# Designing a minibinder against a Lysobacter DUF1439 domain-containing protein

Target sequence: MTGTRRAFLRSAALFSVAVYLSGCATLNAASALLGNQLVFSTPQLQEYLDRHYPRRYDAAGGLVDLTVSQPQISIPPDSSRLHLDFDVGIDGLGMRSDRHTGHFAITSGLRYDTRSHALYLEEPELESVQLPLLGDRMTTTGRELINGWLRDYARNEPVYRLEQRMLDTLGSRRVSGTLIQDGRVVIKLDR

Starting binder, 65 residues: SEEERRELVRRARKILRAARRDLRRLQRELRRLGGSEGAREVRARIWATKFLITIAKIIIIELGN

The two are predicted to dock like this:
């Protein structure tokens, strides 16, 4: 029974990946050929986030687990910045995520890094934070510490990586710019 | 309660010490790896560790008075 289930799951996983990659990547590749740009809608970005989260990080020498989960992205129609909400749970050293999950909301621009072929946050800012452990005690000092951490994140962690199929479609074309417009992320290509 | 507040602060101080020790280790590992592909995962762990340090500091500052 376990061998049969394992074989079935492998087959289902391969089919799911093929269908997914053909849908979103193919449409964006056609857009790139026709308009000298790549356009990412909020659902496309959300699907990437859904595939890569939740994420768990061992921290404090393995004594603490940090879990980032349920990222939600939105782009207001008149805004040049995205909105991103997410949850963070901490487990270990007496902390439990089932009772103490923080909620964070941020705004940010985006930039494209040509070496890693990935989008990074640009000038992220904390919009709101809810930490149940503190109740209503968060001060300006606490918010400034979180903003400092967000700025460090923007330099070091991508929020979207181009898939290989997309990279193959780009060929030798270079990215000339990135902007957020009309509820979409637009990566402009040199021609 | 006051007792719960003090316990949270004690936990935050313990977390902060452990996280700072781990951060130093991760930063040494990053220097060793340089720009290699392995560095990406170490940078992600550094990011998460810095977040944990930040939260621990906030708990100590806001609840330790």
């Amino acid at each position: 029974m376990t061998g049969t289930r394992r074989a079935f799951l492998r087959s289902a996983a391969l089919f799911s990946v093929a269908v997914y990659l053909s849908g979103c990547a193919t449409l964006n590749a056609a857009s790139a050929l026709l308009g000298n740009q790549l356009v990412f809608s909020t659902p496309q970005l959300q699907e990437y986030l859904d595939r890569h989260y939740p994420r768990r990080y061992d921290a404090a020498g393995g004594l603490v687990d940090l879990t980032v989960s349920q990222p939600q992205i939105s782009i207001p129609p008149d805004s040049s910045r995205l909105h991103l909400d997410f949850d963070v749970g901490i487990d270990g050293l007496g902390m439990r995520s089932d009772r103490h999950t923080g909620h964070f909301a941020i705004t940010s621009g985006l930039r494209y890094d040509t070496r890693s072929h990935a989008l990074y946050l640009e000038e992220p800012e904390l919009e709101s934070v809810q930490l149940p452990l503190l109740g209503d005690r968060m001060t300006t000092t606490g918010r400034e510490l979180i903003n400092g951490w967000l700025r460090d994140y923007a330099r070091n962690e991508p929020v979207y990586r181009l898939e290989q199929r997309m990279l193959d479609t780009l060929g030798s074309r270079r990215v000339s710019g990135t902007l957020i417009q009309d509820g979409r992320v637009v990566i402009k290509l040199d021609r | 309660s006051e007792e719960e507040r003090r316990e949270l602060v004690r936990r935050a101080r313990k977390i902060l010490r452990a996280a700072r020790r781990d951060l130093r280790r991760l930063q040494r590992e990053l220097r060793r790896l340089g720009g290699s592909e392995g560095a990406r995962e170490v940078r992600a762990r550094i990011w998460a560790t810095k977040f944990l340090i930040t939260i621990a500091k906030i708990i100590i500052i806001e609840l330790g008075n």

The site on this DUF1439 protein was largely hydrophobic. Target strands supplied Tyr57, Val64, Leu66, Val88, Ile90 and Phe104, a helical stretch supplied Leu145, Ile146, Trp149 and Tyr153, and loops added Ala60, Leu93, Leu133 and Leu134. The binder's second helix made most of the contacts, while its first lay against the loops around target Ala60 and Leu93.

All structures and outcomes here were computed, not measured, with each effect judged by comparing predicted interfaces. Each trial edited the best design so far, called the parent sequence.

## Trial 1: Ile58Leu

Ile58Leu was predicted to leave binding about the same, and was not kept. In the binder's second helix, isoleucine had packed against target Met138, Gly142, Leu145 and Ile146. Leucine exchanged Leu145 for Leu131, suggesting that this greasy patch accepted either shape.

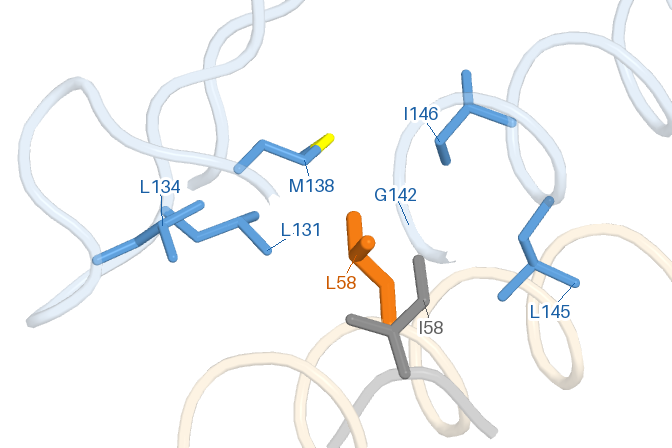
Ile58Leu near target Leu131, Met138, Gly142, Leu145 and Ile146, with the old side chain gray, the new one orange and target residues blue. These views use one predicted model apiece and draw its polar contacts as dashes; some don't hold up in repeat predictions, and the text doesn't count them.

## Trial 2: Lys57Glu

Lys57Glu seemed to leave predicted affinity intact, and the parent sequence stayed. Both side chains only grazed target Leu145, so the reversed charge probably had little to act on.

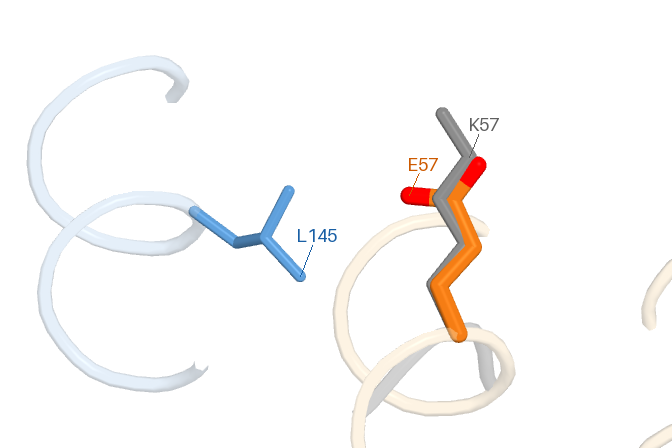
Lys57Glu beside target Leu145.

## Trial 3: Leu8Ala

Engineered into the parent sequence, Leu8Ala preserved modelled binding and was set aside. This first-helix leucine had only brushed target Met95 and Leu133, and alanine still brushed Leu133. There was apparently little packing to lose.

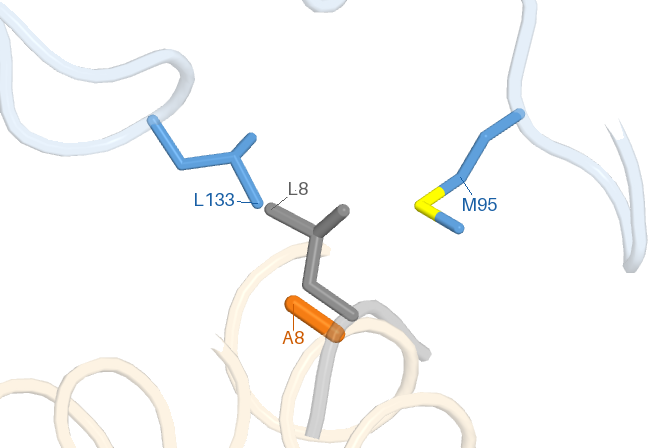
Leu8Ala with target Met95 and Leu133.

## Trial 4: Arg40Gln

The prediction for Arg40Gln was essentially unchanged binding, so it was dropped. Binder Arg40 had rested against target Arg161, pairing like charges. Glutamine removed that pairing but made only glancing contact with target Asn156 and Glu157, while binder Trp47 lost touch with Glu157. Any relief of repulsion may have been offset by lost packing.

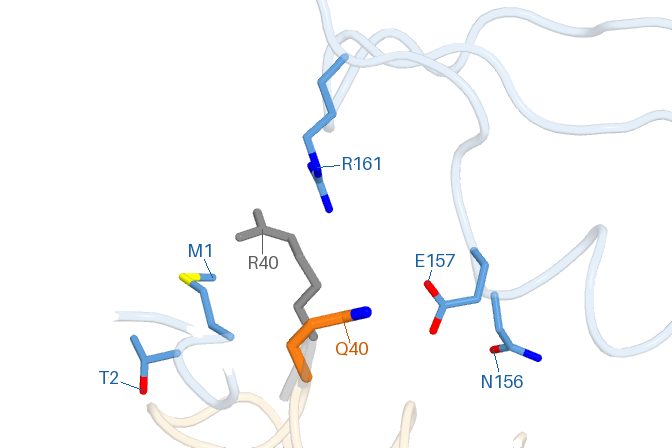
Arg40Gln with target Asn156, Glu157 and Arg161 among the residues drawn.

## Trial 5: Arg40Asn

Arg40Asn appeared to leave computed affinity where it was, and was not retained. Asparagine replaced the like-charge contact with a hydrogen bond to target Arg161. Since neither neutral amide helped, this position probably contributed little.

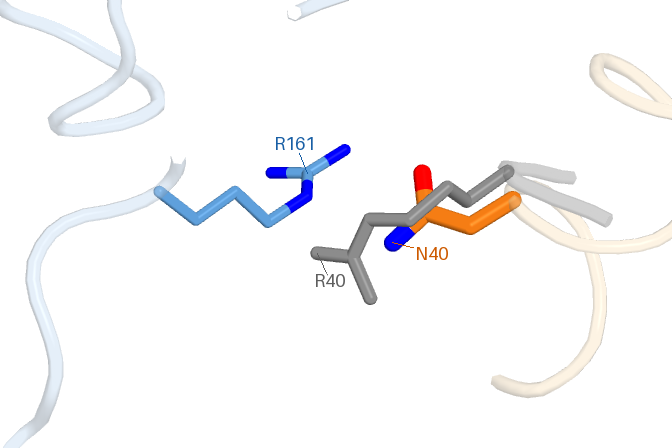
Arg40Asn next to target Arg161.

## Trial 6: Leu63Gln

Introduced into the parent sequence, Leu63Gln maintained predicted binding and was not adopted. Near the binder's C-terminus, leucine had packed on target Leu134 and Arg137, whereas glutamine kept only Leu134. Elsewhere, binder Leu52 and Ile55 lost target Ile90, while the first helix gained contacts with target Val64 and the Leu93 backbone. These shifts may have balanced out.

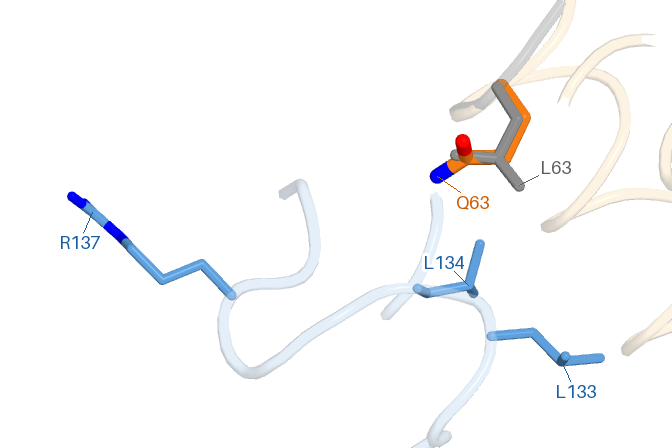
Leu63Gln in the binder, with target Leu133, Leu134 and Arg137.

## Trial 7: Leu8Ile

Leu8Ile was expected to bind much like the parent sequence, which remained in place. Isoleucine turned a marginal contact with target Leu133 into firmer packing. With alanine also tolerated, side-chain size seemed unimportant here.

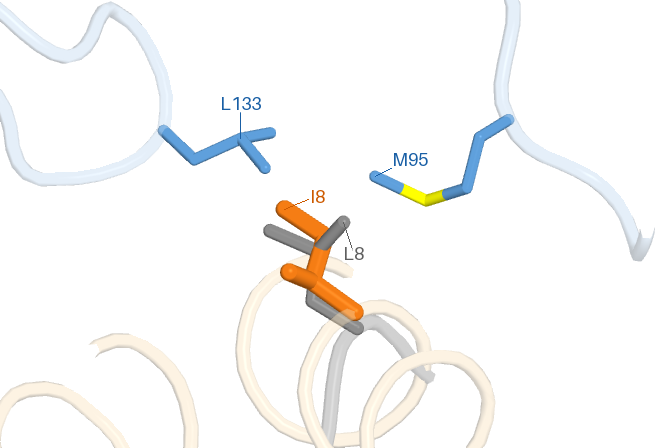
Leu8Ile with target Met95 and Leu133.

## Trial 8: Leu52Ile

Leu52Ile seemed to enhance predicted affinity, and the result became the parent sequence. This second-helix position faced the target's strands, where leucine had packed on Val64 and Ile90. Isoleucine kept Val64 and exchanged Ile90 for Leu66. Branching closer to the backbone may have fitted that surface better.

The surroundings shifted too. Binder Leu8 reached target Leu93, binder Arg11 hydrogen-bonded to the target Gly92 backbone, and binder Lys14 moved from target Leu93 to target Leu63. Binder Trp47 and Glu62 lost their packing on target Glu157 and Leu134, respectively. The gain therefore may not have been purely local.

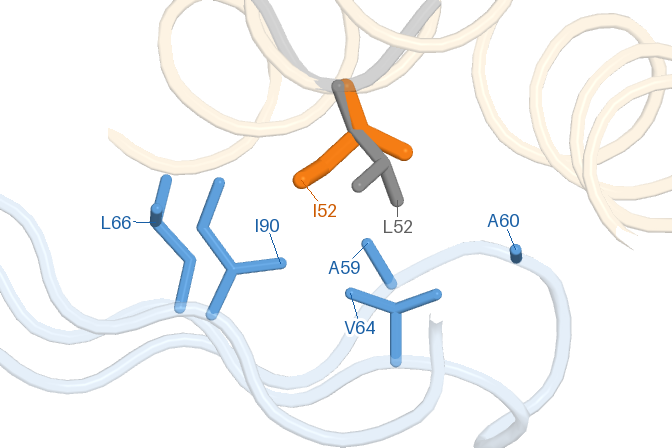
Leu52Ile with target Ala59, Ala60, Val64, Leu66 and Ile90.

## Trial 9: Ile15Leu

Built into the new parent sequence, Ile15Leu preserved modelled binding and was not kept. Leucine retained isoleucine's packing on target Val64 and Leu93 but lost target Leu63. The first-helix contacts gained in the previous trial also disappeared, while others formed, including binder Ile52 with target Ile90. Those first-helix contacts thus looked replaceable.

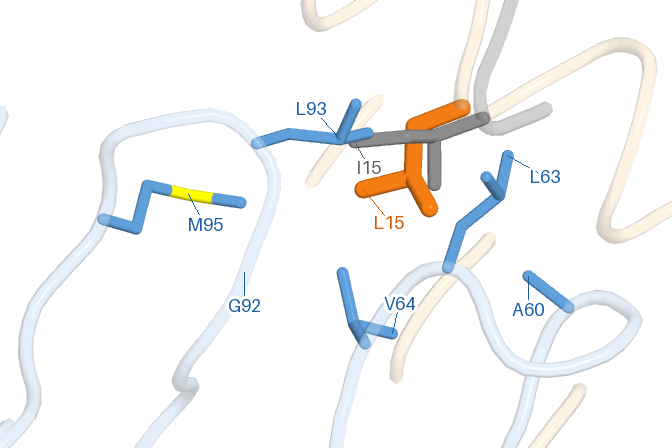
Ile15Leu near target Leu63, Val64, Gly92 and Leu93.

## Trial 10: Ala18Lys

Ala18Lys was predicted to make little difference to binding, and was left out. Alanine had packed on target Ala60, and the longer lysine also reached target Leu63. There was evidently room, but the charge found no partner.

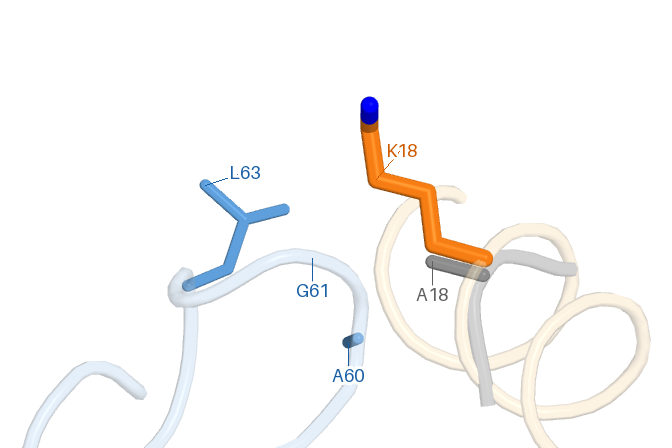
Ala18Lys with target Ala60, Gly61 and Leu63.

## Trial 11: Ile61Gln

Ile61Gln seemed to leave computed affinity intact, and the parent sequence stood. Isoleucine's packing on target Thr141 gave way to faint contacts with Thr141 and Leu145, while binder Thr54 gained target Trp149. The position was probably peripheral enough to accept a polar group.

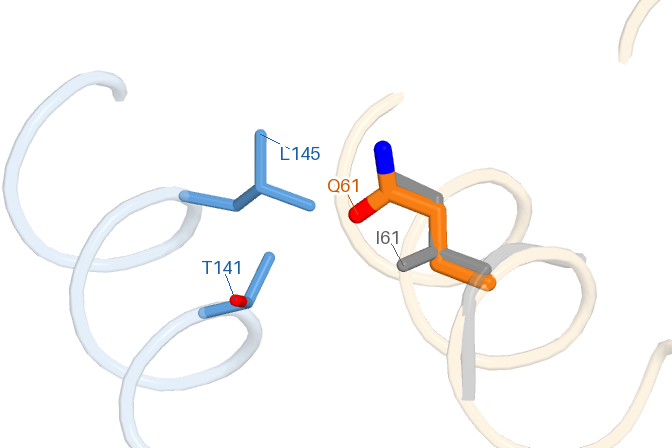
Ile61Gln beside target Thr141 and Leu145.

## Trial 12: Glu4Ile

Placed in the parent sequence, Glu4Ile held predicted binding steady and was not carried forward. Near the binder's N-terminus, glutamate had only skimmed target Met95, and isoleucine found no lasting contact. The added hydrophobic surface apparently went unused.

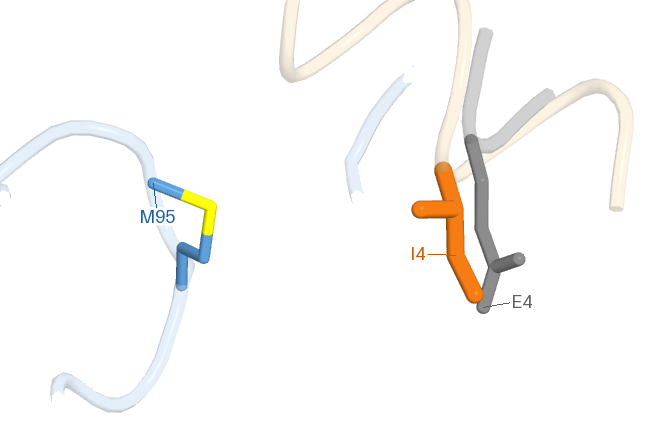
Glu4Ile with target Met95.

## Trial 13: Arg43Glu

The expectation for Arg43Glu was about the same binding, so it was passed over. Binder Arg43 had made slight contact with target Asn156, and glutamate made no consistent contact. Charge here seemed to matter little in this parent sequence.

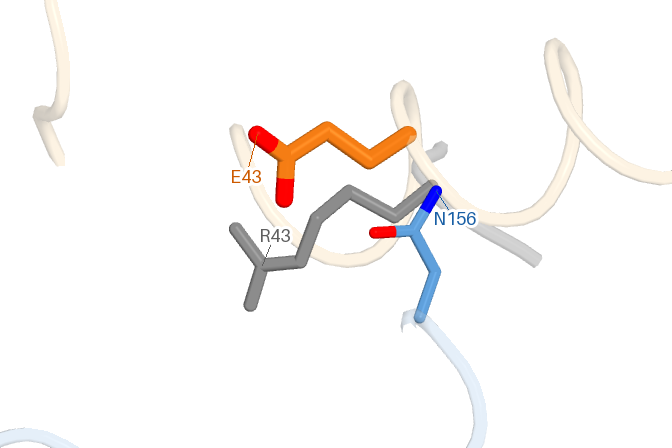
Arg43Glu near target Asn156.

## Trial 14: Trp47Met

Trp47Met appeared to raise predicted affinity greatly, and the result became the parent sequence. Tryptophan, in the binder's second helix, had packed on target Tyr57, Val68, Trp149 and Tyr153. Methionine gave up Tyr57 and Val68, kept Trp149 and Tyr153, and added Asp152 and Glu157. The backbone hydrogen bond to Trp149 survived.

A slim, flexible side chain may have settled against the target helix more easily than a rigid indole ring, although the contacts alone did not explain so large a gain.

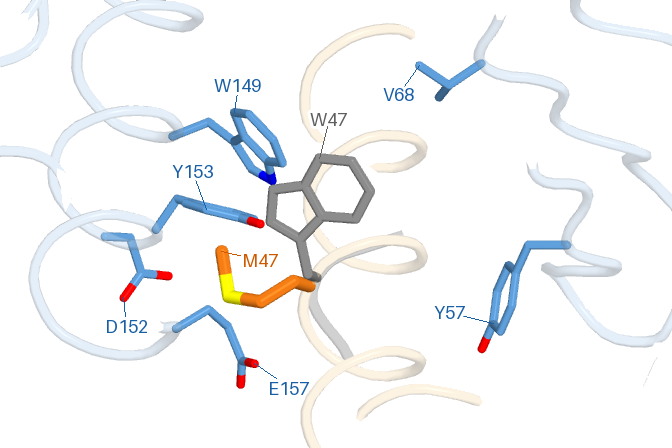
Trp47Met with target Tyr57, Val68, Trp149, Asp152, Tyr153 and Glu157.

## Trial 15: Ile58Val

Engineered into that parent sequence, Ile58Val preserved modelled binding and was not kept. Though smaller, valine still packed on target Met138, Gly142, Leu145 and Ile146. As with leucine earlier, aliphatic character seemed to matter more than exact shape.

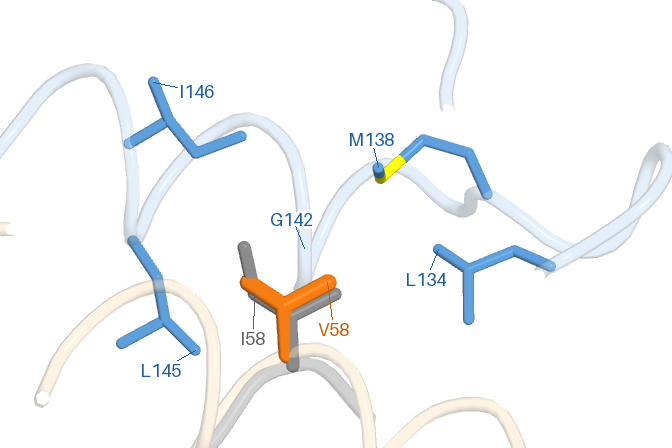
Ile58Val with target Leu134, Met138, Gly142, Leu145 and Ile146.

## The resulting design

The best design was Leu52Ile + Trp47Met: SEEERRELVRRARKILRAARRDLRRLQRELRRLGGSEGAREVRARIMATKFIITIAKIIIIELGN

Its predicted binding was far better than that of the starting binder, and its interface was modelled with confidence. The model included salt bridges from binder Lys50 to target Asp152 and from binder Arg43 to target Glu157, neither of which was tested in this design.

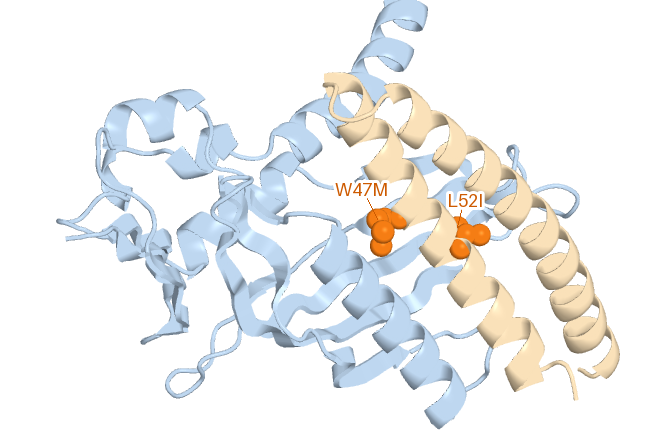
The final complex, with the target pale blue, the binder pale orange and the side chains that differ from the start as orange spheres.

## What this target wants from a binder

The predictions favored a hydrophobic face on the binder's second helix, with side-chain shape mattering most at positions 47 and 52. They preferred flexible methionine at 47, against target Trp149 and Tyr153, and β-branched isoleucine at 52, against target Val64 and Leu66. At 58, isoleucine, leucine and valine all served.

Binder Phe51 lay among target Leu66, Val88, Phe104 and Trp149, while binder Thr54, Ile55 and Ile59 extended the packing and Glu62 hydrogen-bonded to target Thr139. In the first helix, binder Asp22 hydrogen-bonded to the target Ala60 backbone. None of these was edited, so the case for keeping their aromatic, aliphatic and hydrogen-bonding groups rested on contacts alone.

The predictions argued against bulky tryptophan at 47 and, less strongly, leucine at 52. They also gave no reward for the charge changes and added packing tried at the margins, or for removing the like-charge pairing with target Arg161.